Nanobody variants against the N-terminal helix of HypA

A helix that mixes hydrocarbon, polar and charged side chains on one face sets a binder two jobs at once: covering the nonpolar surface, and replacing the water it strips from the polar groups. The site here is such a helix, with its neighboring surfaces, at the N-terminus of the hydrogenase maturation factor HypA from Haloarculaceae. The binder is a nanobody (VHH).

Target sequence: MHEFSIAAQILDTAREHAEEEGASYVTRLEIEVGEASHVNPRQLETCMDAAKTDTIAAQATVEIETAAPYAECACGWRGEPAVAENALVYAPDLTCPSCGERIDLAGGDSCRLMSLTVSDEVSDTEESADERESGETA

Starting nanobody: QLQLVESGGGLVQAGGSLRLSCTASGSADTMGWFRQGPGKEREFVAVISTSGGITYYVDSVKGRFTISRDNAKNTLYLQMNSLKSEDTAVYYCAADIIRGDDWYDYWGKGTRVTVSS

Here is the predicted structure of the unmutated complex.
Amino acid sequence: MHEFSIAAQILDTAREHAEEEGASYVTRLEIEVGEASHVNPRQLETCMDAAKTDTIAAQATVEIETAAPYAECACGWRGEPAVAENALVYAPDLTCPSCGERIDLAGGDSCRLMSLTVSDEVSDTEESADERESGETA
Amino acid sequence: QLQLVESGGGLVQAGGSLRLSCTASGSADTMGWFRQGPGKEREFVAVISTSGGITYYVDSVKGRFTISRDNAKNTLYLQMNSLKSEDTAVYYCAADIIRGDDWYDYWGKGTRVTVSS
Repeated sequence: MHEFSIAAQILDTAREHAEEEGASYVTRLEIEVGEASHVNPRQLETCMDAAKTDTIAAQATVEIETAAPYAECACGWRGEPAVAENALVYAPDLTCPSCGERIDLAGGDSCRLMSLTVSDEVSDTEESADERESGETA
Repeated sequence: QLQLVESGGGLVQAGGSLRLSCTASGSADTMGWFRQGPGKEREFVAVISTSGGITYYVDSVKGRFTISRDNAKNTLYLQMNSLKSEDTAVYYCAADIIRGDDWYDYWGKGTRVTVSS
């Protein structure tokens, strides 16, 4: 039941990033859920939609994509690692099938906030018009 | 190993209030409350982000329960108002510690809340 905890943490991260950028709103959240993670993407979407209410992300579009696990090797190989059959949980074989070196997963094993879009007003910055000739001195 | 100790449970009449506390032995990231009623599976009640800036509640407790935390004291709270008999449960404190991409969950032993009609 980590989906509520993950949603709250994602929103807190987004709020912190928006504040560091001086932005007032988060308008879009893009989240990747690895198929090898412990996260249910439909449940996370529900938790995100509920938890974002009354935050600076209240009007944000939440986009959740799943990702197959994959690994990359310095030799240039990239692919989906084999899964150890003797494990009762997901346990990938982290040996490069091309060169035999140890590899690490490059994706598909966790839940991550991949990007967010922020705005310091109701729209983003390029917002707005080209300067609005405007007004913003301050 | 993070230790979580709940307190504040008890017997209360319907419509009454209780405040639960959970003291952690160290800093935790996301914290929350779960509960298990008689013959039921453990269910989510409320969660609060590391900073305290994000909260979320299950629909059945919205407007009645308030989750909060005091990070200087490593303490999580649940203010429960307008209690109903269906709130009768063992309430568990939960905390996550994030280490890199991994999440480690810790649970308290629970504190019992009984709401009488």

Numbering is sequential along each chain and follows no antibody scheme. Structures and outcomes alike are computed: a model's judgment of the predicted interface settles each comparison, and nothing is measured. Every trial edits the incumbent, the best design so far, and is compared with it.

Trial 1 is T30V, in the binder's CDR1, where threonine rests against target S5. The variant outperforms the starting design in silico and becomes the incumbent. Valine meets the same serine. The two side chains have nearly the same shape, so the gain probably comes from replacing a partly buried hydroxyl with a methyl group that needs no hydrogen-bond partner.

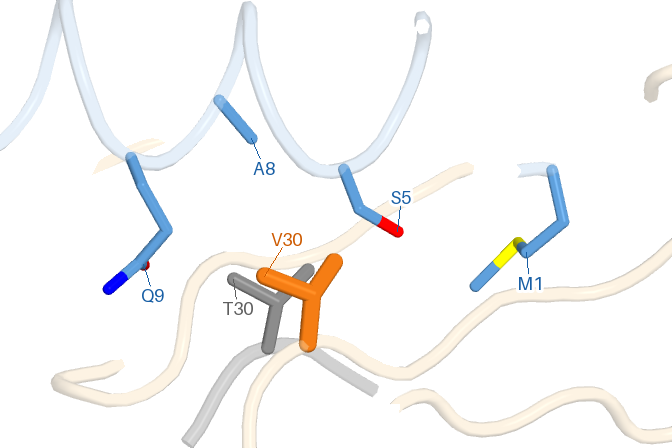
T30V, with the old side chain in gray, the new one in orange, and target M1, S5, A8 and Q9 in blue. Each close-up shows one of several predicted models, with close polar atoms joined by dashes; the text follows the consensus of the predictions, so the two can differ.

Trial 2 is D101G, in CDR3. The aspartate touches target S110 and lies near the like charge of target D109. Predicted binding is essentially unchanged, and D101 stays. Glycine only grazes D109. Any relief from charge repulsion may be offset by the lost contact or by a more flexible loop.

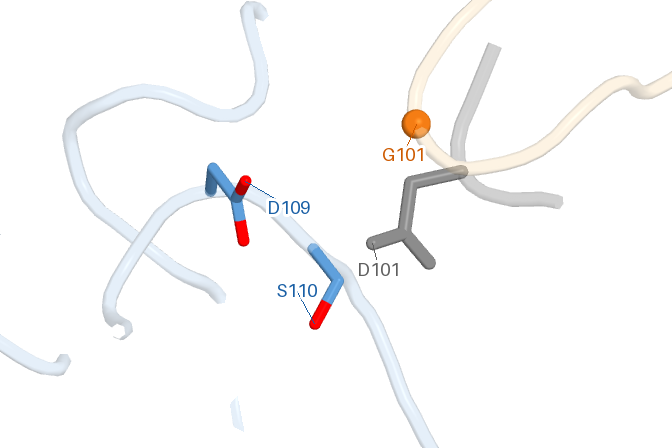
D101G beside target D109 and S110.

Trial 3 is A95I, at the base of CDR3, where alanine makes marginal contact with target M1. The edit is predicted to be tolerated, with no clear gain, and is not kept. Isoleucine engages M1 no more than alanine does, so its added bulk seems to contribute little. Binder D101 also moves away from target D109, without evident benefit.

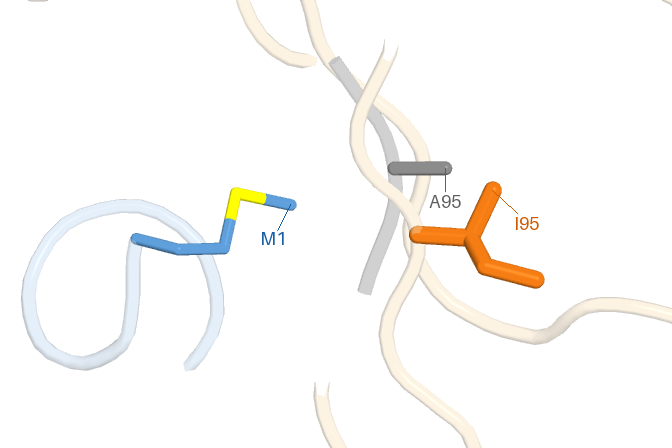
A95I beside target M1.

Trial 4 is D96E. This CDR3 aspartate lies against target M1 and S5 and hydrogen-bonds to the serine. The edit is computed to be unfavorable, and D96 remains. The variant has no reliably predicted binding position, so its contacts cannot be read. Since the charge is conserved, the extra methylene is the likely problem, carrying the carboxylate past its best position.

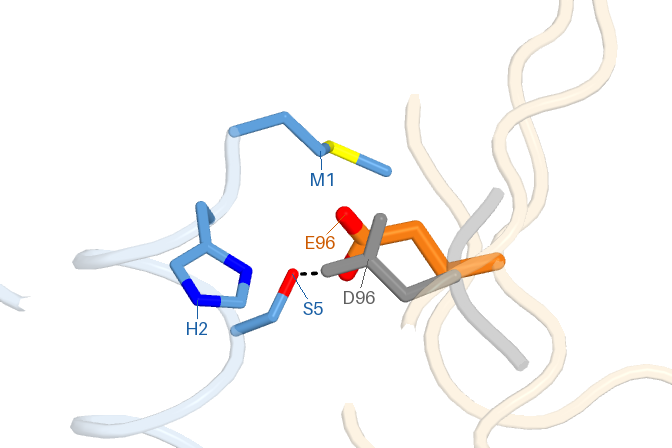
D96E with target M1, H2 and S5.

Trial 5 is W103A, at a CDR3 tryptophan that covers target H2, S5 and I6. Predicted binding is reduced, and the incumbent stands. The model cannot place the variant on the target with confidence. A methyl group presumably cannot replace the broad surface that the indole lays across the start of the helix.

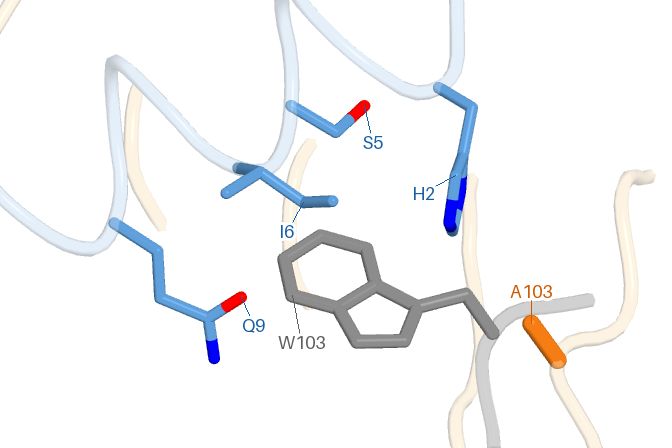
W103A with target H2, S5, I6 and Q9.

Trial 6 is I54V, in CDR2, where isoleucine contacts target A8, L11, D12, R15 and T55. The variant performs about as well as the incumbent in silico, and I54 is retained. Valine still reaches L11, D12 and T55, which suggests that a slightly smaller branched hydrocarbon preserves the packing that matters.

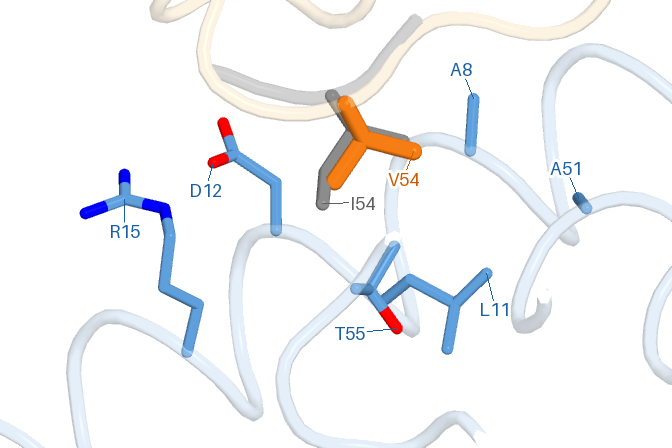
I54V among target A8, L11, D12, R15, A51 and T55.

Trial 7 is G32L, at the end of CDR1, where glycine just brushes target M1. The edit is predicted to be advantageous and is carried forward. Leucine makes only faint contact with target H2 and S5, so the contacts do not explain the gain. It may fill space beneath the binder's loops or steady the backbone.

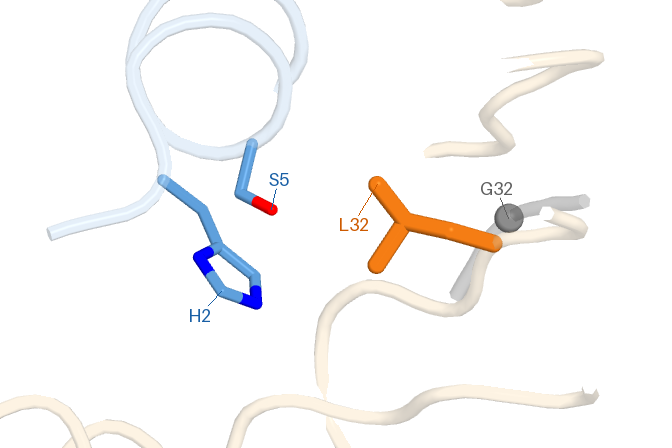
G32L near target H2 and S5.

Trial 8 is S49D+I54W, both in CDR2. The serine sits against target A8 and D12 and hydrogen-bonds to D12, while the isoleucine touches target A8, L11 and D12. Predicted binding is sharply reduced, and the pair is dropped. No dependable model of the complex emerges. Aspartate would put a negative charge beside D12, and tryptophan may crowd the helix, but this trial cannot separate the two effects.

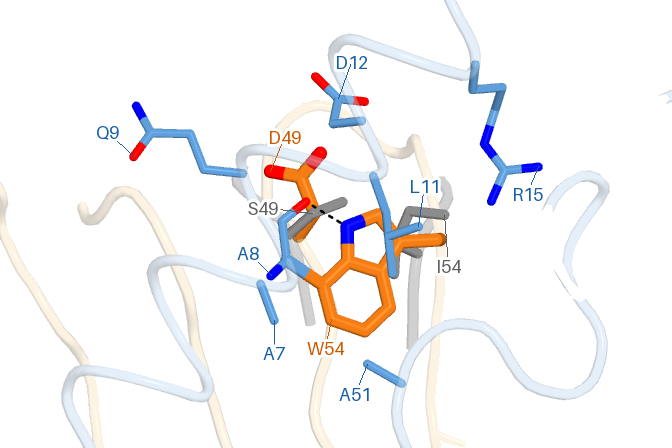
S49D+I54W with target residues including A8, L11, D12 and R15.

Trial 9 is D102F, at a CDR3 aspartate that has no consistent contact with the target. The edit is computed to be favorable and joins the incumbent. Phenylalanine lies against target D109, and binder D96 gains packing against target S5. The benefit could come from the new ring contact, from removing a negative charge near an acidic target residue, or from both.

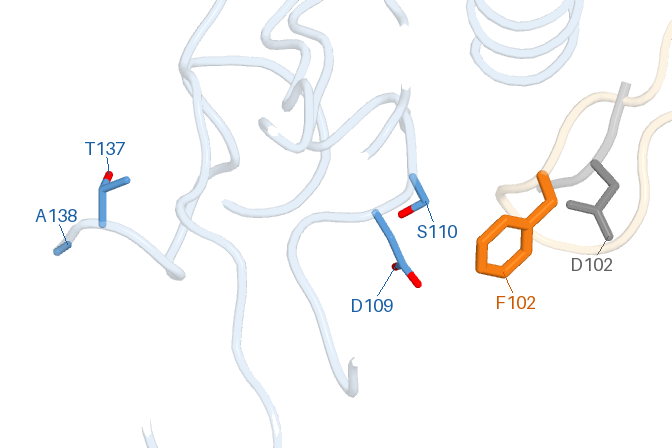
D102F with target D109, S110, T137 and A138.

Trial 10 is D96E+F102S. In the incumbent, D96 touches target S5 and hydrogen-bonds to target H2 and S5, and F102 rests on target D109. The variant underperforms in silico, and neither edit is kept. Glutamate holds the bond to S5 but loses the one to H2, and serine finds no lasting partner. Binder W103 also loses target Q9, and binder D105 loses its packing on H2. CDR3 appears to loosen, and either edit could contribute.

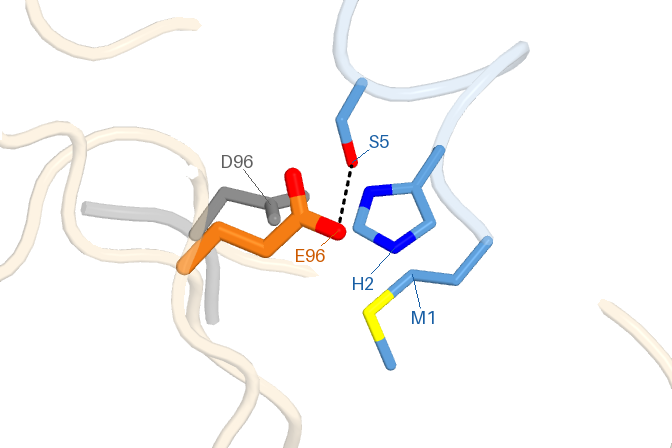
The D96E edit of this pair, with target M1, H2 and S5.

Trial 11 is S49F, at the binder serine that lies against target A8 and hydrogen-bonds to target D12. The edit is predicted to be severely damaging, so S49 stays. The model finds no convincing placement for the variant. A phenyl ring cannot replace the hydrogen bond and is probably too large for a position so close to the helix.

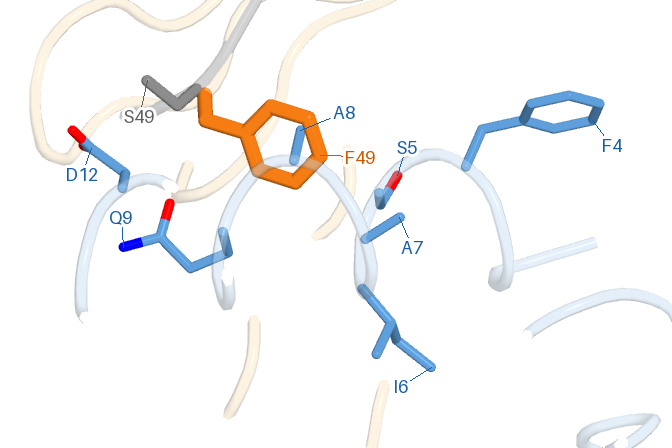
S49F, with the variant laid onto the earlier design's pose, among target residues including S5, A8, Q9 and D12.

Trial 12 is G53A+W103Y. The CDR2 glycine skims target D12 and R15. The tryptophan covers target H2, S5, I6 and Q9 and has a backbone hydrogen bond with H2. Predicted binding is improved, and both edits pass into the incumbent. Alanine now packs against R15. Tyrosine keeps the backbone bond and the contacts with H2, S5 and I6 but gives up Q9, and binder D101 leaves target S110. The added methyl and the smaller ring are both plausible sources of the gain, and neither is tested alone.

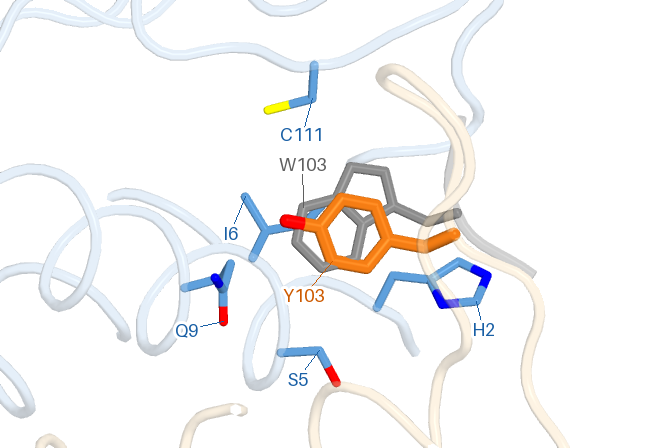
The W103Y edit of this pair, with target H2, S5, I6, Q9 and C111.

Trial 13 applies D96E to the current incumbent, whose aspartate hydrogen-bonds to target H2 and S5 and packs against S5. The variant underperforms in silico by a wide margin and is set aside. Glutamate keeps the hydrogen bonds but loses the packing. Binder I98, D101 and F102 lose their contacts with target Q9, R112 and D109 respectively, and D101 approaches the like charge of D109, although binder L32 gains target M1. The longer side chain seems to keep its bonds at the cost of displacing the rest of CDR3.

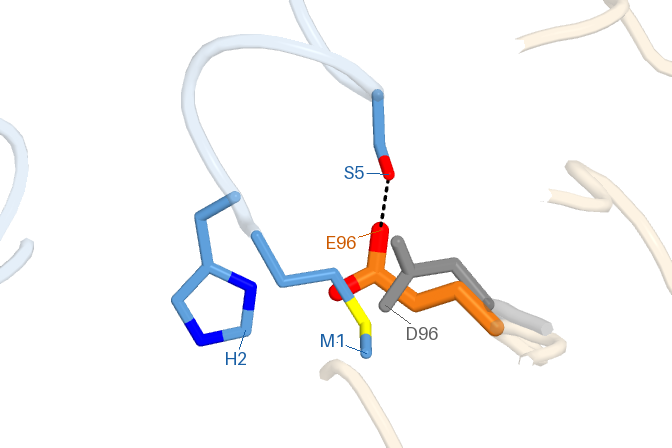
D96E in this background, with target M1, H2 and S5.

Trial 14 is I54S, at the binder isoleucine lying over target A8, L11 and D12. The edit is computed to be strongly unfavorable, and I54 remains. Serine scarcely reaches those residues, and binder S51 loses its backbone hydrogen bond to D12. Given that valine is tolerated here in an earlier incumbent, the position likely needs moderate nonpolar bulk, both to cover the helix and to seat CDR2 for its polar contacts.

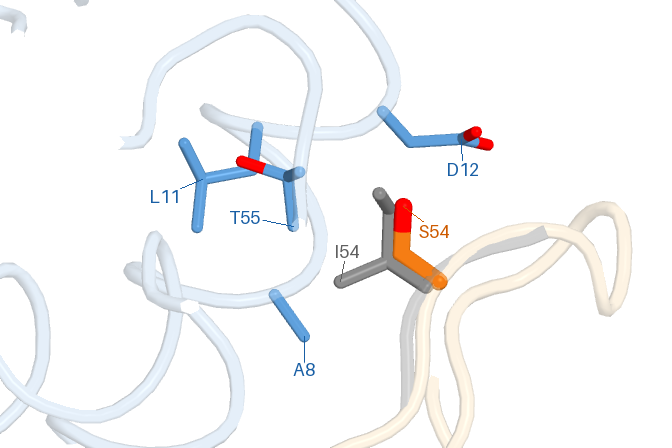
I54S with target A8, L11, D12 and T55.

Trial 15 is Y103D. The tyrosine spans target H2, S5 and I6 and has the backbone hydrogen bond with H2. Predicted binding is reduced, so tyrosine is kept. Aspartate makes no persistent target contact. Binder F34, D101 and F102 lose target F4, R112 and D109 respectively, while binder I54 gains target T55. Together with the alanine result, this suggests that an aromatic ring at binder position 103 helps hold the surrounding interface in place.

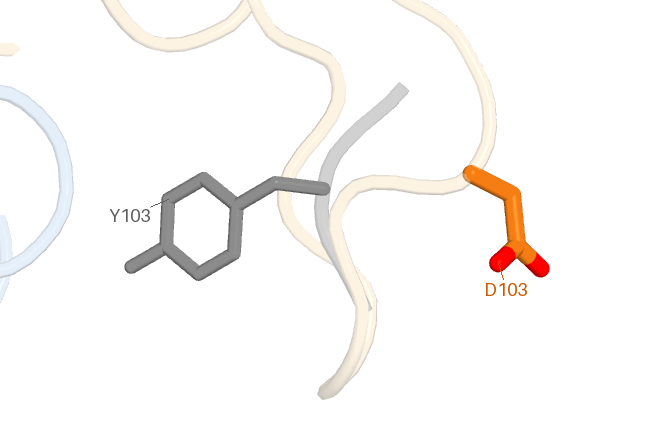
Y103D, with the old binder laid onto the new pose and no target residue near enough to draw.

Trial 16 is T50S, in CDR2, where threonine has backbone and side-chain hydrogen bonds with target Q9. The edit is computed to be about neutral, and the incumbent keeps T50. Serine makes the same bonds, and binder Y56 picks up target A7. The hydroxyl and backbone appear to do the work here, with little help from threonine's methyl group.

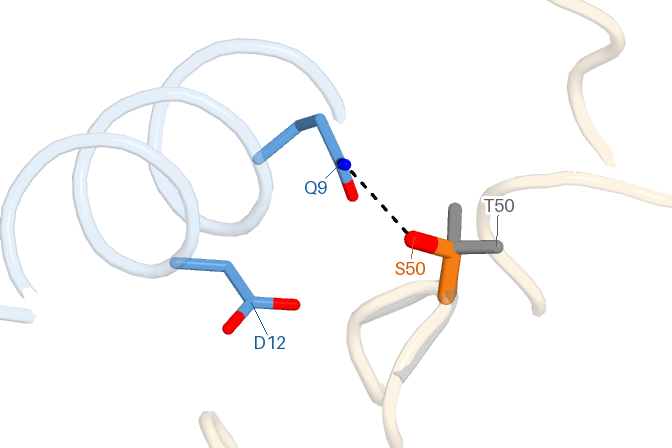
T50S beside target Q9 and D12.

Trial 17 is F102H, at the binder phenylalanine that now touches target D109 and S110. The edit is predicted to be tolerated but brings no clear advantage, and F102 stays. Histidine contacts the same residues, so a flat ring may be enough against this polar loop, whether or not it is strongly hydrophobic.

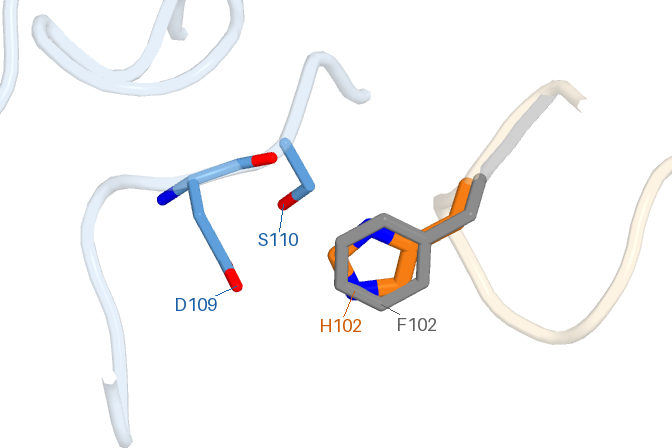
F102H beside target D109 and S110.

Trial 18 is V30A, at the CDR1 valine that contacts target S5 and Q9. The variant underperforms in silico, and valine is retained. Alanine still touches both residues, but contacts shift elsewhere. Binder D96 loses its hydrogen bond to target H2, binder F34 loses target F4, and binder D101 leaves target R112 and nears target D109. In return, binder I54 reaches target T55 and binder Y103 hydrogen-bonds to the backbone of target C111. Valine's advantage over both alanine and threonine suggests that this position benefits from branched bulk without a polar group.

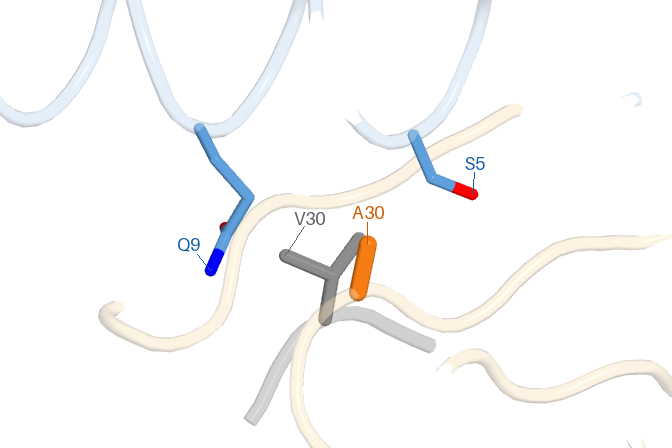
V30A beside target S5 and Q9.

The best design overall is the incumbent from trial 12, which carries T30V+G32L+G53A+D102F+W103Y. It far outperforms the starting nanobody in silico, and its interface is predicted with confidence.

Final nanobody: QLQLVESGGGLVQAGGSLRLSCTASGSADVMLWFRQGPGKEREFVAVISTSGAITYYVDSVKGRFTISRDNAKNTLYLQMNSLKSEDTAVYYCAADIIRGDFYYDYWGKGTRVTVSS

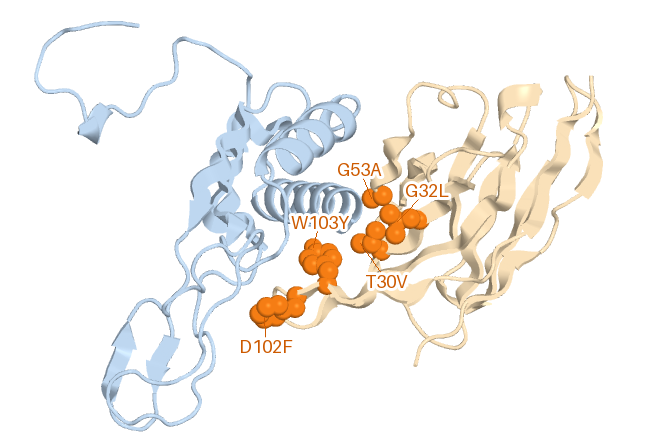
The whole final complex, with the target in pale blue, the binder in pale orange, and the side chains that differ from the start as orange spheres.

The predictions favor a binder that follows the target helix from H2 to R15 with closely sized side chains. At the start of the helix, they favor valine at binder position 30 against target S5 and Q9, aspartate at 96 bonding to target H2 and S5, and tyrosine or tryptophan at 103 across target H2, S5 and I6. Leucine is preferred to glycine at binder position 32 despite little direct contact, and phenylalanine or histidine at 102 suits the target loop at D109 and S110.

Farther along, the favored binder has serines at 49 and 51 bonding to target D12, threonine or serine at 50 for target Q9, and isoleucine or valine at 54 over target L11. Its alanine at 53 meets target R15, though the separate value of that contact is unknown. Binder F34, F44 and Y56 gather around target F4, and binder K62 forms a salt bridge with target D54, but no trial tests these positions.

The predictions argue against lengthening binder D96 to glutamate, replacing the ring at 103 with a small or acidic side chain, shrinking 30 to alanine, making 54 small and polar, or putting a bulky ring at 49. They also disfavor aspartate at 49 combined with tryptophan at 54. On this site, predicted binding depends on a side chain's length and shape as well as its charge and polarity.